The target is a bacteriophage protein from Burkholderia.

Target sequence: MMDVKRSDFDGAVRKLLGAEAYESTVVLPQASIPAQCDAVARAMLLGELVSDDGEAIGIVRLIAQRLMRGVGAHGLISD

Starting antibody Fv, numbered sequentially along each chain: VH: QVQLVQSGAEVKKPGASVKVSCKASGYTLTGYHMHWVRQAPGQGLEWMGYIFLRTGKTKYNEKFRGKATMTSDTSASTAYMELSSLRSDDTAVYYCAREDLFLPGEFYWGQGTTVTVSS VL: DIVMTQSPSTLSASVGDRVTITCKASQDIYEAVAWYQQKPGKAPKLLISDADYLQSGVPSRFSGSGSGTEFTLTISSLQPDDFATYFCQQAFLTPWTFGQGTKLEIK

The predicted pose of the binder on its target:
Amino acid sequence: MMDVKRSDFDGAVRKLLGAEAYESTVVLPQASIPAQCDAVARAMLLGELVSDDGEAIGIVRLIAQRLMRGVGAHGLISD
Amino acid sequence: QVQLVQSGAEVKKPGASVKVSCKASGYTLTGYHMHWVRQAPGQGLEWMGYIFLRTGKTKYNEKFRGKATMTSDTSASTAYMELSSLRSDDTAVYYCAREDLFLPGEFYWGQGTTVTVSS
Amino acid sequence: DIVMTQSPSTLSASVGDRVTITCKASQDIYEAVAWYQQKPGKAPKLLISDADYLQSGVPSRFSGSGSGTEFTLTISSLQPDDFATYFCQQAFLTPWTFGQGTKLEIK
């Protein structure tokens, strides 16, 4: 099994939010993964996703679920 | 705590339509996808599509395009699915199921609505 | 669409047996698998999400494992209440797709 690569997660977030909104999430001073999941969730709630690509949503949902369960760094995302 | 309550069983003749409802109780949130899944007698589960309750945005399984129409009433926290031009092979139990991106891993199912299509 | 191939279709076992049901996905779905129990006339009951995350109120004799393309549901010691049909579901992509089910019967 191949784990989720950071580049795949970043690509999914960018696809769902669009380039401009995605760039806003990468300038945060903290670890960006939780903030990016929150940004996607907020955009979905508000009907502001620029794409409804199923794989992108699946990847973000997967990582959000790992964050909620408290999965260790080995299981969250790979470089 | 979330409960999904569906409308009651329906018996229809071929060619008729039926509208099934699914009301969320216990919460007033509308930021969920409401999925529709059917189960024909003695068969497995089959995903029909979803509606995002807040915006009414839909996605359909291609198999059910033109057969099913999903709508919502945000003020009533209710999702609807209408089946048109009913045939005997539309006989099934129809479930609504709720998934929340904010609370991953939580799936809530309605009790099911039996639709029987017979002459 | 992601195909979930479940085996066996029917399983006969005795109370106290260890039972294993398998699902295979047609592509990598990481751990995005849910397992359900369904009794006649009832809605599916979620047992396990994310391949191995046991739901609240589900007996500890139920467990799940797997990642990628192969997943298992195990009942460590079968009880009379466990007679039901079991389904796997991939929750990675829409359309959601389900295994065809495993009917668990008492021998």
């Amino acid at each position: 099994m191949m784990d989720v690569k950071r580049s795949d997660f970043d690509g999914a977030v960018r696809k769902l939010l669009g380039a401009e909104a995605y760039e806003s999430t990468v300038v945060l001073p903290q670890a960006s993964i939780p903030a990016q999941c929150d940004a996607v969730a907020r955009a979905m709630l508000l009907g502001e996703l620029v794409s409804d690509d199923g794989e992108a949503i699946g990847i973000v949902r997967l990582i959000a679920q790992r964050l909620m369960r408290g999965v260790g760094a080995h299981g969250l995302i790979s470089d | 705590q979330v409960q999904l309550v569906q409308s009651g069983a329906e018996v229809k003749k071929p060619g008729a339509s039926v509208k099934v409802s699914c009301k969320a109780s216990g919460y007033t949130l509308t930021g969920y996808h409401m999925h529709w899944v059917r189960q024909a007698p003695g068969q497995g589960l089959e995903w029909m599509g979803y509606i995002f309750l807040r915006t009414g945005k839909t996605k359909y399984n291609e198999k059910f395009r033109g057969k099913a129409t999903m709508t919502s009433d945000t003020s009533a926290s209710t999702a609807y699915m209408e089946l048109s031009s009913l045939r005997s092979d539309d006989t099934a139990v129809y479930y609504c199921a709720r998934e929340d991106l904010f609370l991953p891993g939580e799936f809530y199912w309605g009790q099911g609505t039996t639709v029987t299509v017979s002459s | 669409d992601i195909v979930m191939t479940q085996s066996p279709s029917t399983l006969s076992a005795s109370v106290g047996d260890r039972v294993t049901i398998t699902c295979k996905a047609s592509q990598d779905i990481y751990e995005a698998v849910a397992w359900y129990q369904q009794k006649p006339g009832k809605a599916p009951k979620l047992l396990i999400s994310d391949a191995d995350y046991l739901q609240s109120g589900v007996p500890s004799r139920f467990s799940g494992s797997g990642s990628g393309t192969e997943f298992t549901l195990t009942i460590s010691s079968l009880q009379p209440d466990d007679f039901a049909t079991y389904f796997c579901q991939q929750a990675f992509l829409t359309p959601w797709t389900f295994g065809q089910g495993t009917k668990l019967e008492i021998k």

All structures and binding effects here were computed, not measured.

Round 1 combined H:R54W in the heavy chain with L:E31Q and L:Y53E in the light chain, giving a predicted binder far poorer than the starting template. In the template, H:Arg54 in CDR-H2 lay against target Leu45 and hydrogen-bonded to its backbone. L:Glu31 in CDR-L1 touched target Leu62 and formed a salt bridge with Arg66, while L:Tyr53 in CDR-L2 rested on target Arg69. The variant could not be placed reliably. Losing the salt bridge may have hurt, but no single edit could be blamed.

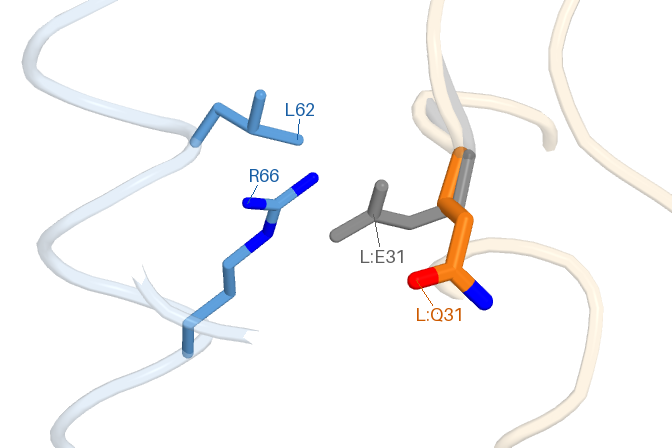
L:E31Q near target Leu62 and Arg66, with the variant laid onto the template's pose (in close-ups, the old side chain is gray, the new one orange and target residues blue). These views use one predicted model apiece and draw its polar contacts as dashes; only those that persist from model to model count as bonds in the text.

Round 2 tried L:F92L, which was predicted to be highly detrimental to binding. L:Phe92 in CDR-L3 had covered target Glu55, Gly58 and Ile59, and the variant had no dependable pose. A glycine leaves a flat patch on a helix, and with the rest of this loop unchanged, leucine perhaps covered it less well than a ring.

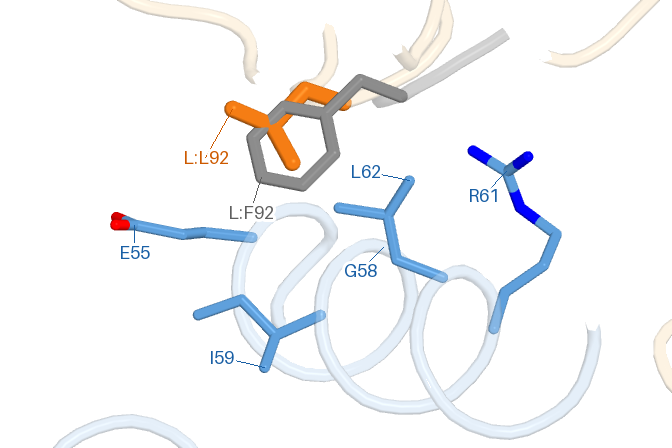
L:F92L beside target Glu55, Gly58 and Ile59.

In round 3, L:Y53Q was computed to be neutral for binding, and the template stayed. Glutamine lay against target Arg69 as tyrosine had, suggesting that the ring was dispensable. Elsewhere, H:Arg54 reached target Leu46 and L:Glu31 gained a salt bridge to target Arg69, with no net benefit.

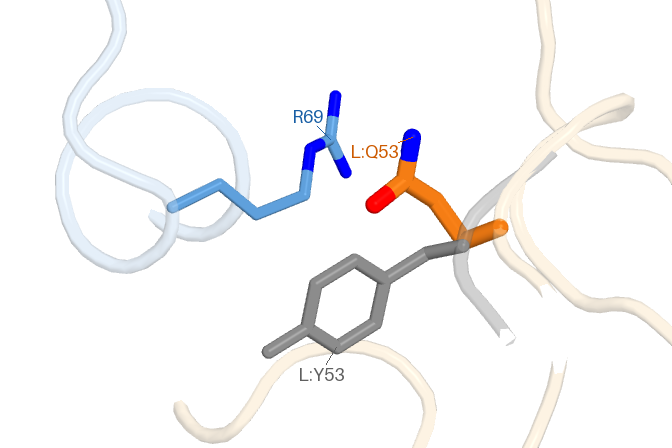
L:Y53Q beside target Arg69.

With L:F92R included in round 4, the binder was expected to underperform the template badly. Arginine might seem a natural partner for target Glu55, but no reliable pose emerged to support that pairing. A flexible, charged side chain was probably a poor substitute for the ring over target Gly58 and Ile59.

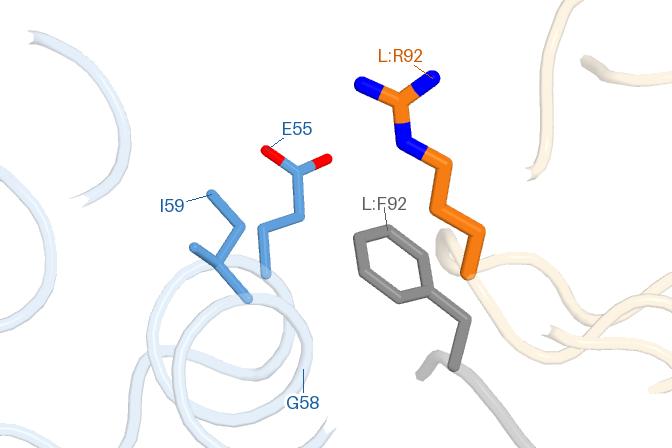
L:F92R near target Glu55, Gly58 and Ile59.

Round 5 put L:Y53I in the binder, and predicted binding was poorer than the template's. The pose was too uncertain to tell whether the contact with target Arg69 survived. Since glutamine had been tolerated, isoleucine's branching close to the backbone may have made it harder to lie alongside that arginine.

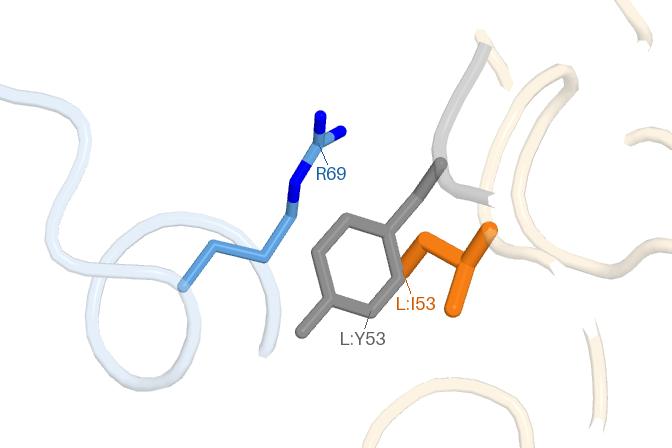
L:Y53I next to target Arg69.

Round 6 tested L:Y30H, which was modelled as strongly detrimental to binding. L:Tyr30 in CDR-L1 had bridged the target's N-terminal Met2, Asp3 and Val4 and its helical Leu62. The variant had no clear placement, and the smaller, more polar histidine plausibly could not span that largely hydrophobic patch.

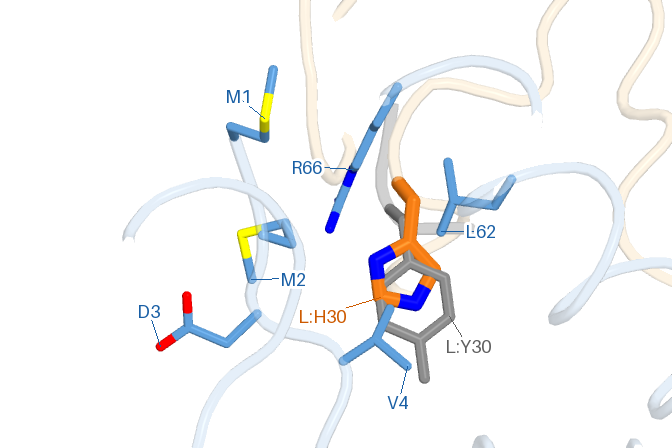
L:Y30H among target Met2, Asp3, Val4 and Leu62.

In round 7, H:K57R, H:F102W and L:Y53E together were predicted to be unfavorable for binding. H:Lys57 in CDR-H2 had made no steady contact, H:Phe102 in CDR-H3 had touched target Ala41, and L:Tyr53 had leaned on target Arg69. Tryptophan may have been too bulky, but with simultaneous edits and no trustworthy pose, the cause stayed open.

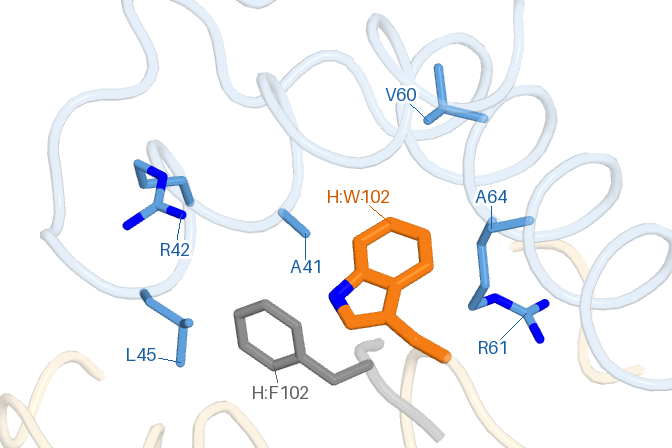
H:F102W near target Ala41, Val60, Arg61 and Ala64.

With L:Y53F in round 8, the binder was expected to track the template closely, and the edit was not kept. Phenylalanine preserved the contact with target Arg69, so the tyrosine hydroxyl apparently contributed little.

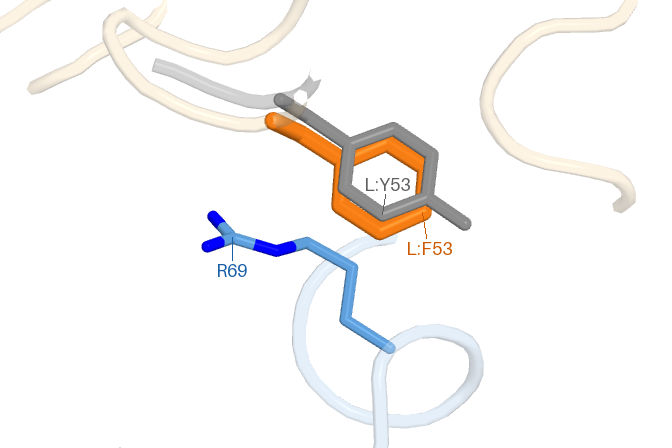
L:Y53F alongside target Arg69.

Round 9 introduced H:R54V, L:Y30M and L:L93Y, for a much poorer predicted binder. H:Arg54 had contacted target Leu45, L:Tyr30 the target's N-terminus and Leu62, and L:Leu93 in CDR-L3 target Gly54 and Glu55. The new contacts could not be established. Removing L:Tyr30 was a reasonable suspect after round 6, though either companion edit could have contributed.

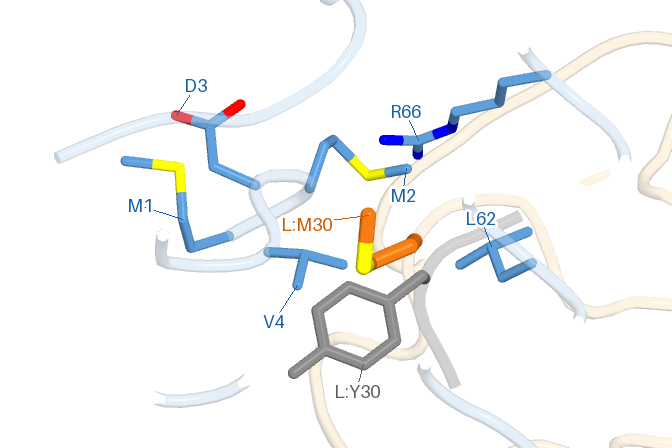
L:Y30M near target Met2, Asp3, Val4 and Leu62.

Round 10 combined H:F102I, H:F107I and L:Y30F, and as far as predicted binding went, the set was detrimental. It removed the CDR-H3 rings that had met target Ala41 and Arg61, along with the hydroxyl of L:Tyr30. No convincing pose resulted, and the effects could not be separated.

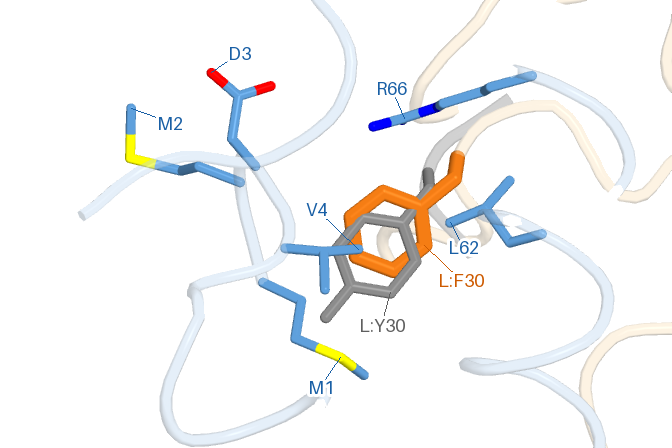
L:Y30F beside target Met2, Asp3, Val4 and Leu62.

In round 11, L:L93S was predicted to be favorable for binding, and the variant became the template. Serine kept leucine's contacts with target Gly54 and Glu55 and added a hydrogen bond to the Glu55 backbone. H:Lys59 in CDR-H2 also gained a hydrogen bond to the backbone of target Asp52. A small polar residue probably suited the start of this target helix, since backbone groups at helix ends often lack partners.

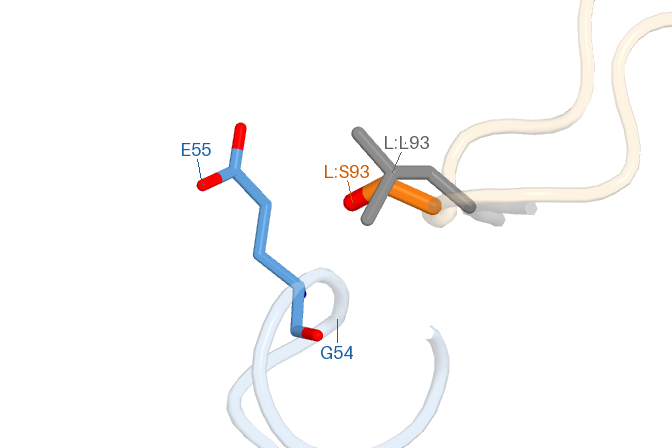
L:L93S next to target Gly54 and Glu55.

With H:F102Y included in round 12, the binder was expected to underperform the new template. There, H:Phe102 nestled among target Ala41, Met44, Val60, Arg61 and Ala64. The variant's placement was uncertain, but burying a hydroxyl in such a nonpolar pocket would plausibly carry a cost.

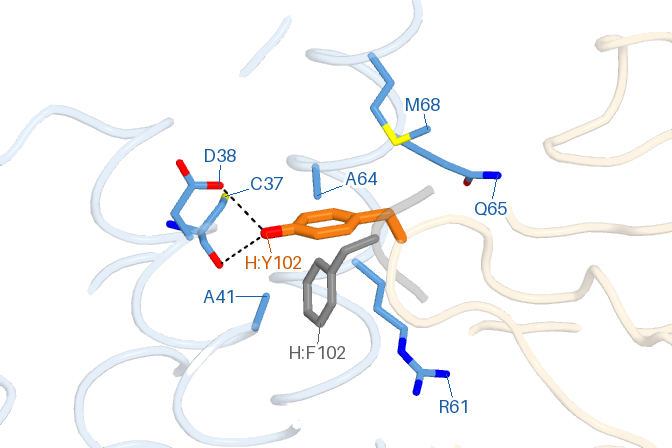
H:F102Y near target Ala41, Arg61 and Ala64.

Round 13 put H:H33L in CDR-H1, giving a better predicted binder that was carried forward. Histidine had only grazed target Met44, whereas leucine made a proper contact, probably because an aliphatic side chain matched methionine better. Farther away, framework residue L:Ser67 gained a hydrogen bond to the backbone of target Met2.

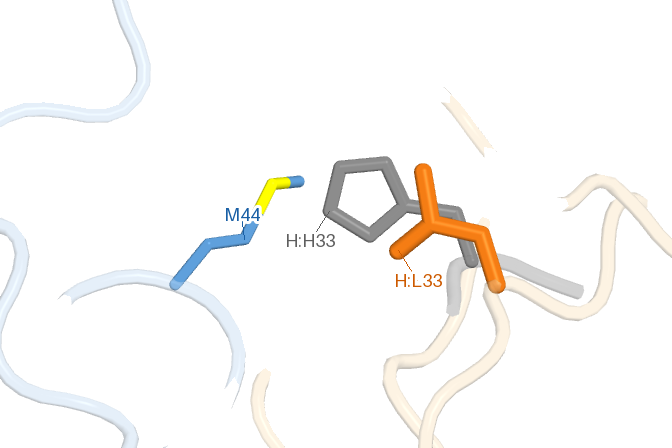
H:H33L beside target Met44.

Round 14 tried H:F102I alone, and it was computed to be detrimental to binding. Phenylalanine had contacted target Ala41, Val60, Arg61 and Ala64, while isoleucine merely brushed Ala41 and Met68. H:Arg54 also lost its hydrogen bond to target Leu45, and L:Glu31 its contact with target Met1. The shorter, branched side chain seemed unable to fill the pocket.

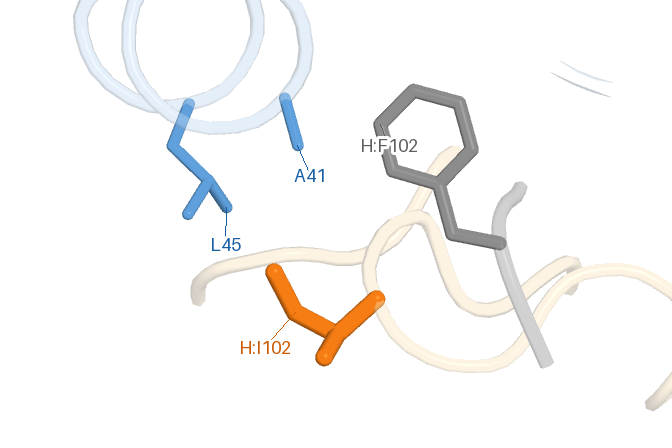
H:F102I near target Ala41 and Leu45, with the old binder laid onto the new pose.

In round 15, L:E31L was predicted to be very unfavorable for binding. Glutamate had touched target Met1 and Leu62 and paired with Arg66. The variant yielded no reliable pose, but leucine cannot form that salt bridge. The charge likely mattered, consistent with round 1, where it was also removed.

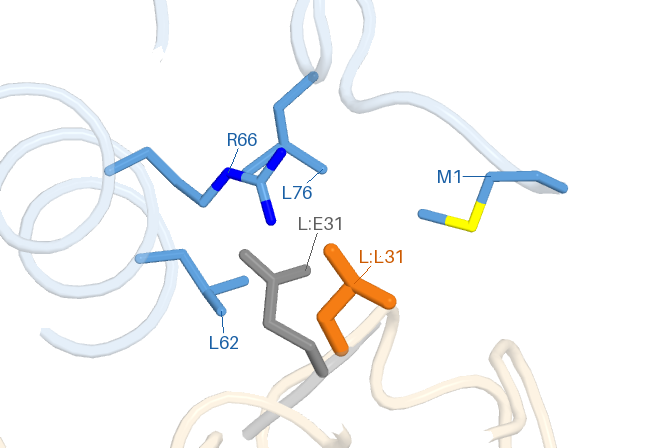
L:E31L among target Met1, Leu62 and Arg66.

With L:F92L, L:S93D and L:P95R together in round 16, the binder was expected to outbind the template by a wide margin, and all three edits were kept. L:Leu92 retained the contacts with target Gly58 and Ile59 but not Glu55. L:Asp93 lay against target Gly54 and Glu55, giving up serine's hydrogen bond and bringing like charges close together. L:Arg95, like the proline before it, had no steady contact with the target.

Around these edits, L:Thr94 gained a backbone-to-backbone hydrogen bond with target Gly54, H:Lys59 a salt bridge with target Asp52, and L:Tyr30 a contact with target Asp3. Meanwhile, L:Asp52 lost its salt bridge to target Arg69. L:F92L alone had done very badly in round 2, so its surroundings evidently mattered. Replacing the proline may have let CDR-L3 settle differently, but no variant isolated that edit.

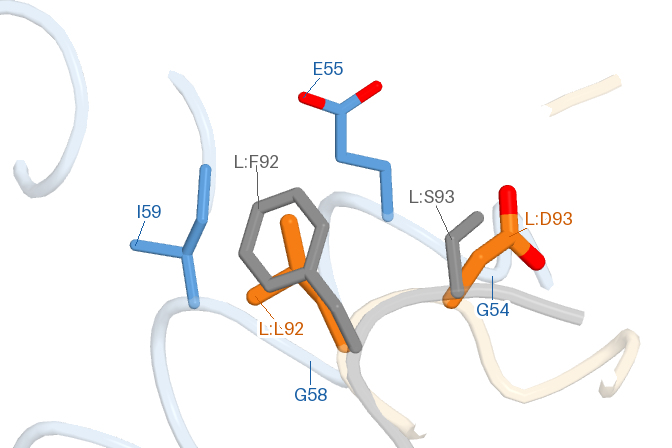
L:F92L and L:S93D beside target Gly54, Glu55, Gly58 and Ile59.

Round 17 placed H:K59R in the binder, with predicted binding on par with the template, so lysine stayed. Arginine reproduced the packing, backbone hydrogen bond and salt bridge with target Asp52, suggesting that either positive residue would serve. In CDR-H3, H:Phe102 traded target Arg61 and Ala64 for Leu45, while H:Pro104 lost target Met68 and gained a backbone hydrogen bond to Gln65.

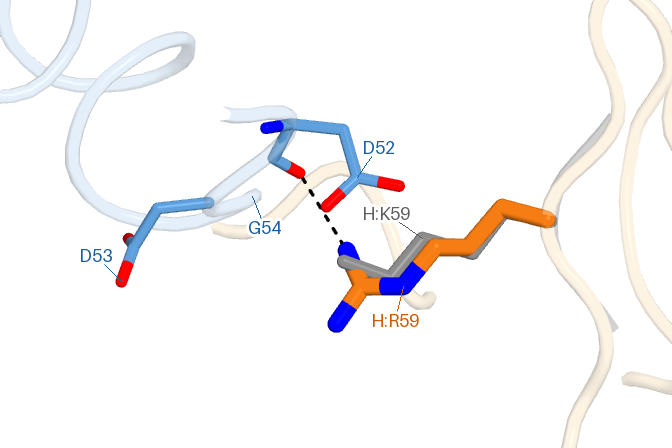
H:K59R near target Asp52, Asp53 and Gly54.

The best design overall was the round 16 variant, predicted to bind far better than the start and with a confidently modelled interface. It differed from the start by H:H33L, L:F92L, L:L93D and L:P95R.

Final sequence: VH: QVQLVQSGAEVKKPGASVKVSCKASGYTLTGYLMHWVRQAPGQGLEWMGYIFLRTGKTKYNEKFRGKATMTSDTSASTAYMELSSLRSDDTAVYYCAREDLFLPGEFYWGQGTTVTVSS VL: DIVMTQSPSTLSASVGDRVTITCKASQDIYEAVAWYQQKPGKAPKLLISDADYLQSGVPSRFSGSGSGTEFTLTISSLQPDDFATYFCQQALDTRWTFGQGTKLEIK

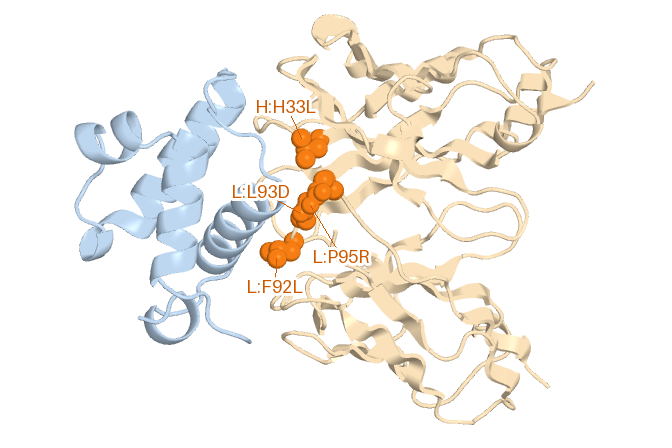
The whole final complex, with the target pale blue, the binder pale orange and the side chains that differ from the start as orange spheres.

For a binder to this target, the predictions favored aromatic packing supported by acidic partners for the target's arginines. They preferred phenylalanine at H:102, against target Ala41, Val60, Arg61 and Ala64, and tyrosine at L:30, across the target's N-terminus and Leu62. H:Glu99, L:Glu31 and L:Asp50 paired with target Arg61, Arg66 and Arg69 respectively, although of these only L:Glu31 was varied. Target Met44 and Leu45 took hydrophobic cover from H:Phe52, with H:Leu101 also on Met44. Leucine was preferred to histidine at H:33, though it was not among the final model's steady contacts.

Along target Asp52 to Ile59, the predictions favored lysine or arginine at H:59, a small polar residue at L:93, a hydrophobic one at L:92, and a CDR-L3 backbone able to hydrogen-bond to target Gly54. L:53 accepted tyrosine, phenylalanine or glutamine. The edits to avoid were tyrosine or isoleucine at H:102, histidine at L:30, loss of the acid at L:31, isoleucine at L:53 and arginine at L:92. Leucine at L:92 was favored only in the design that also carried L:Asp93 and L:Arg95, so those three are best carried over as a set.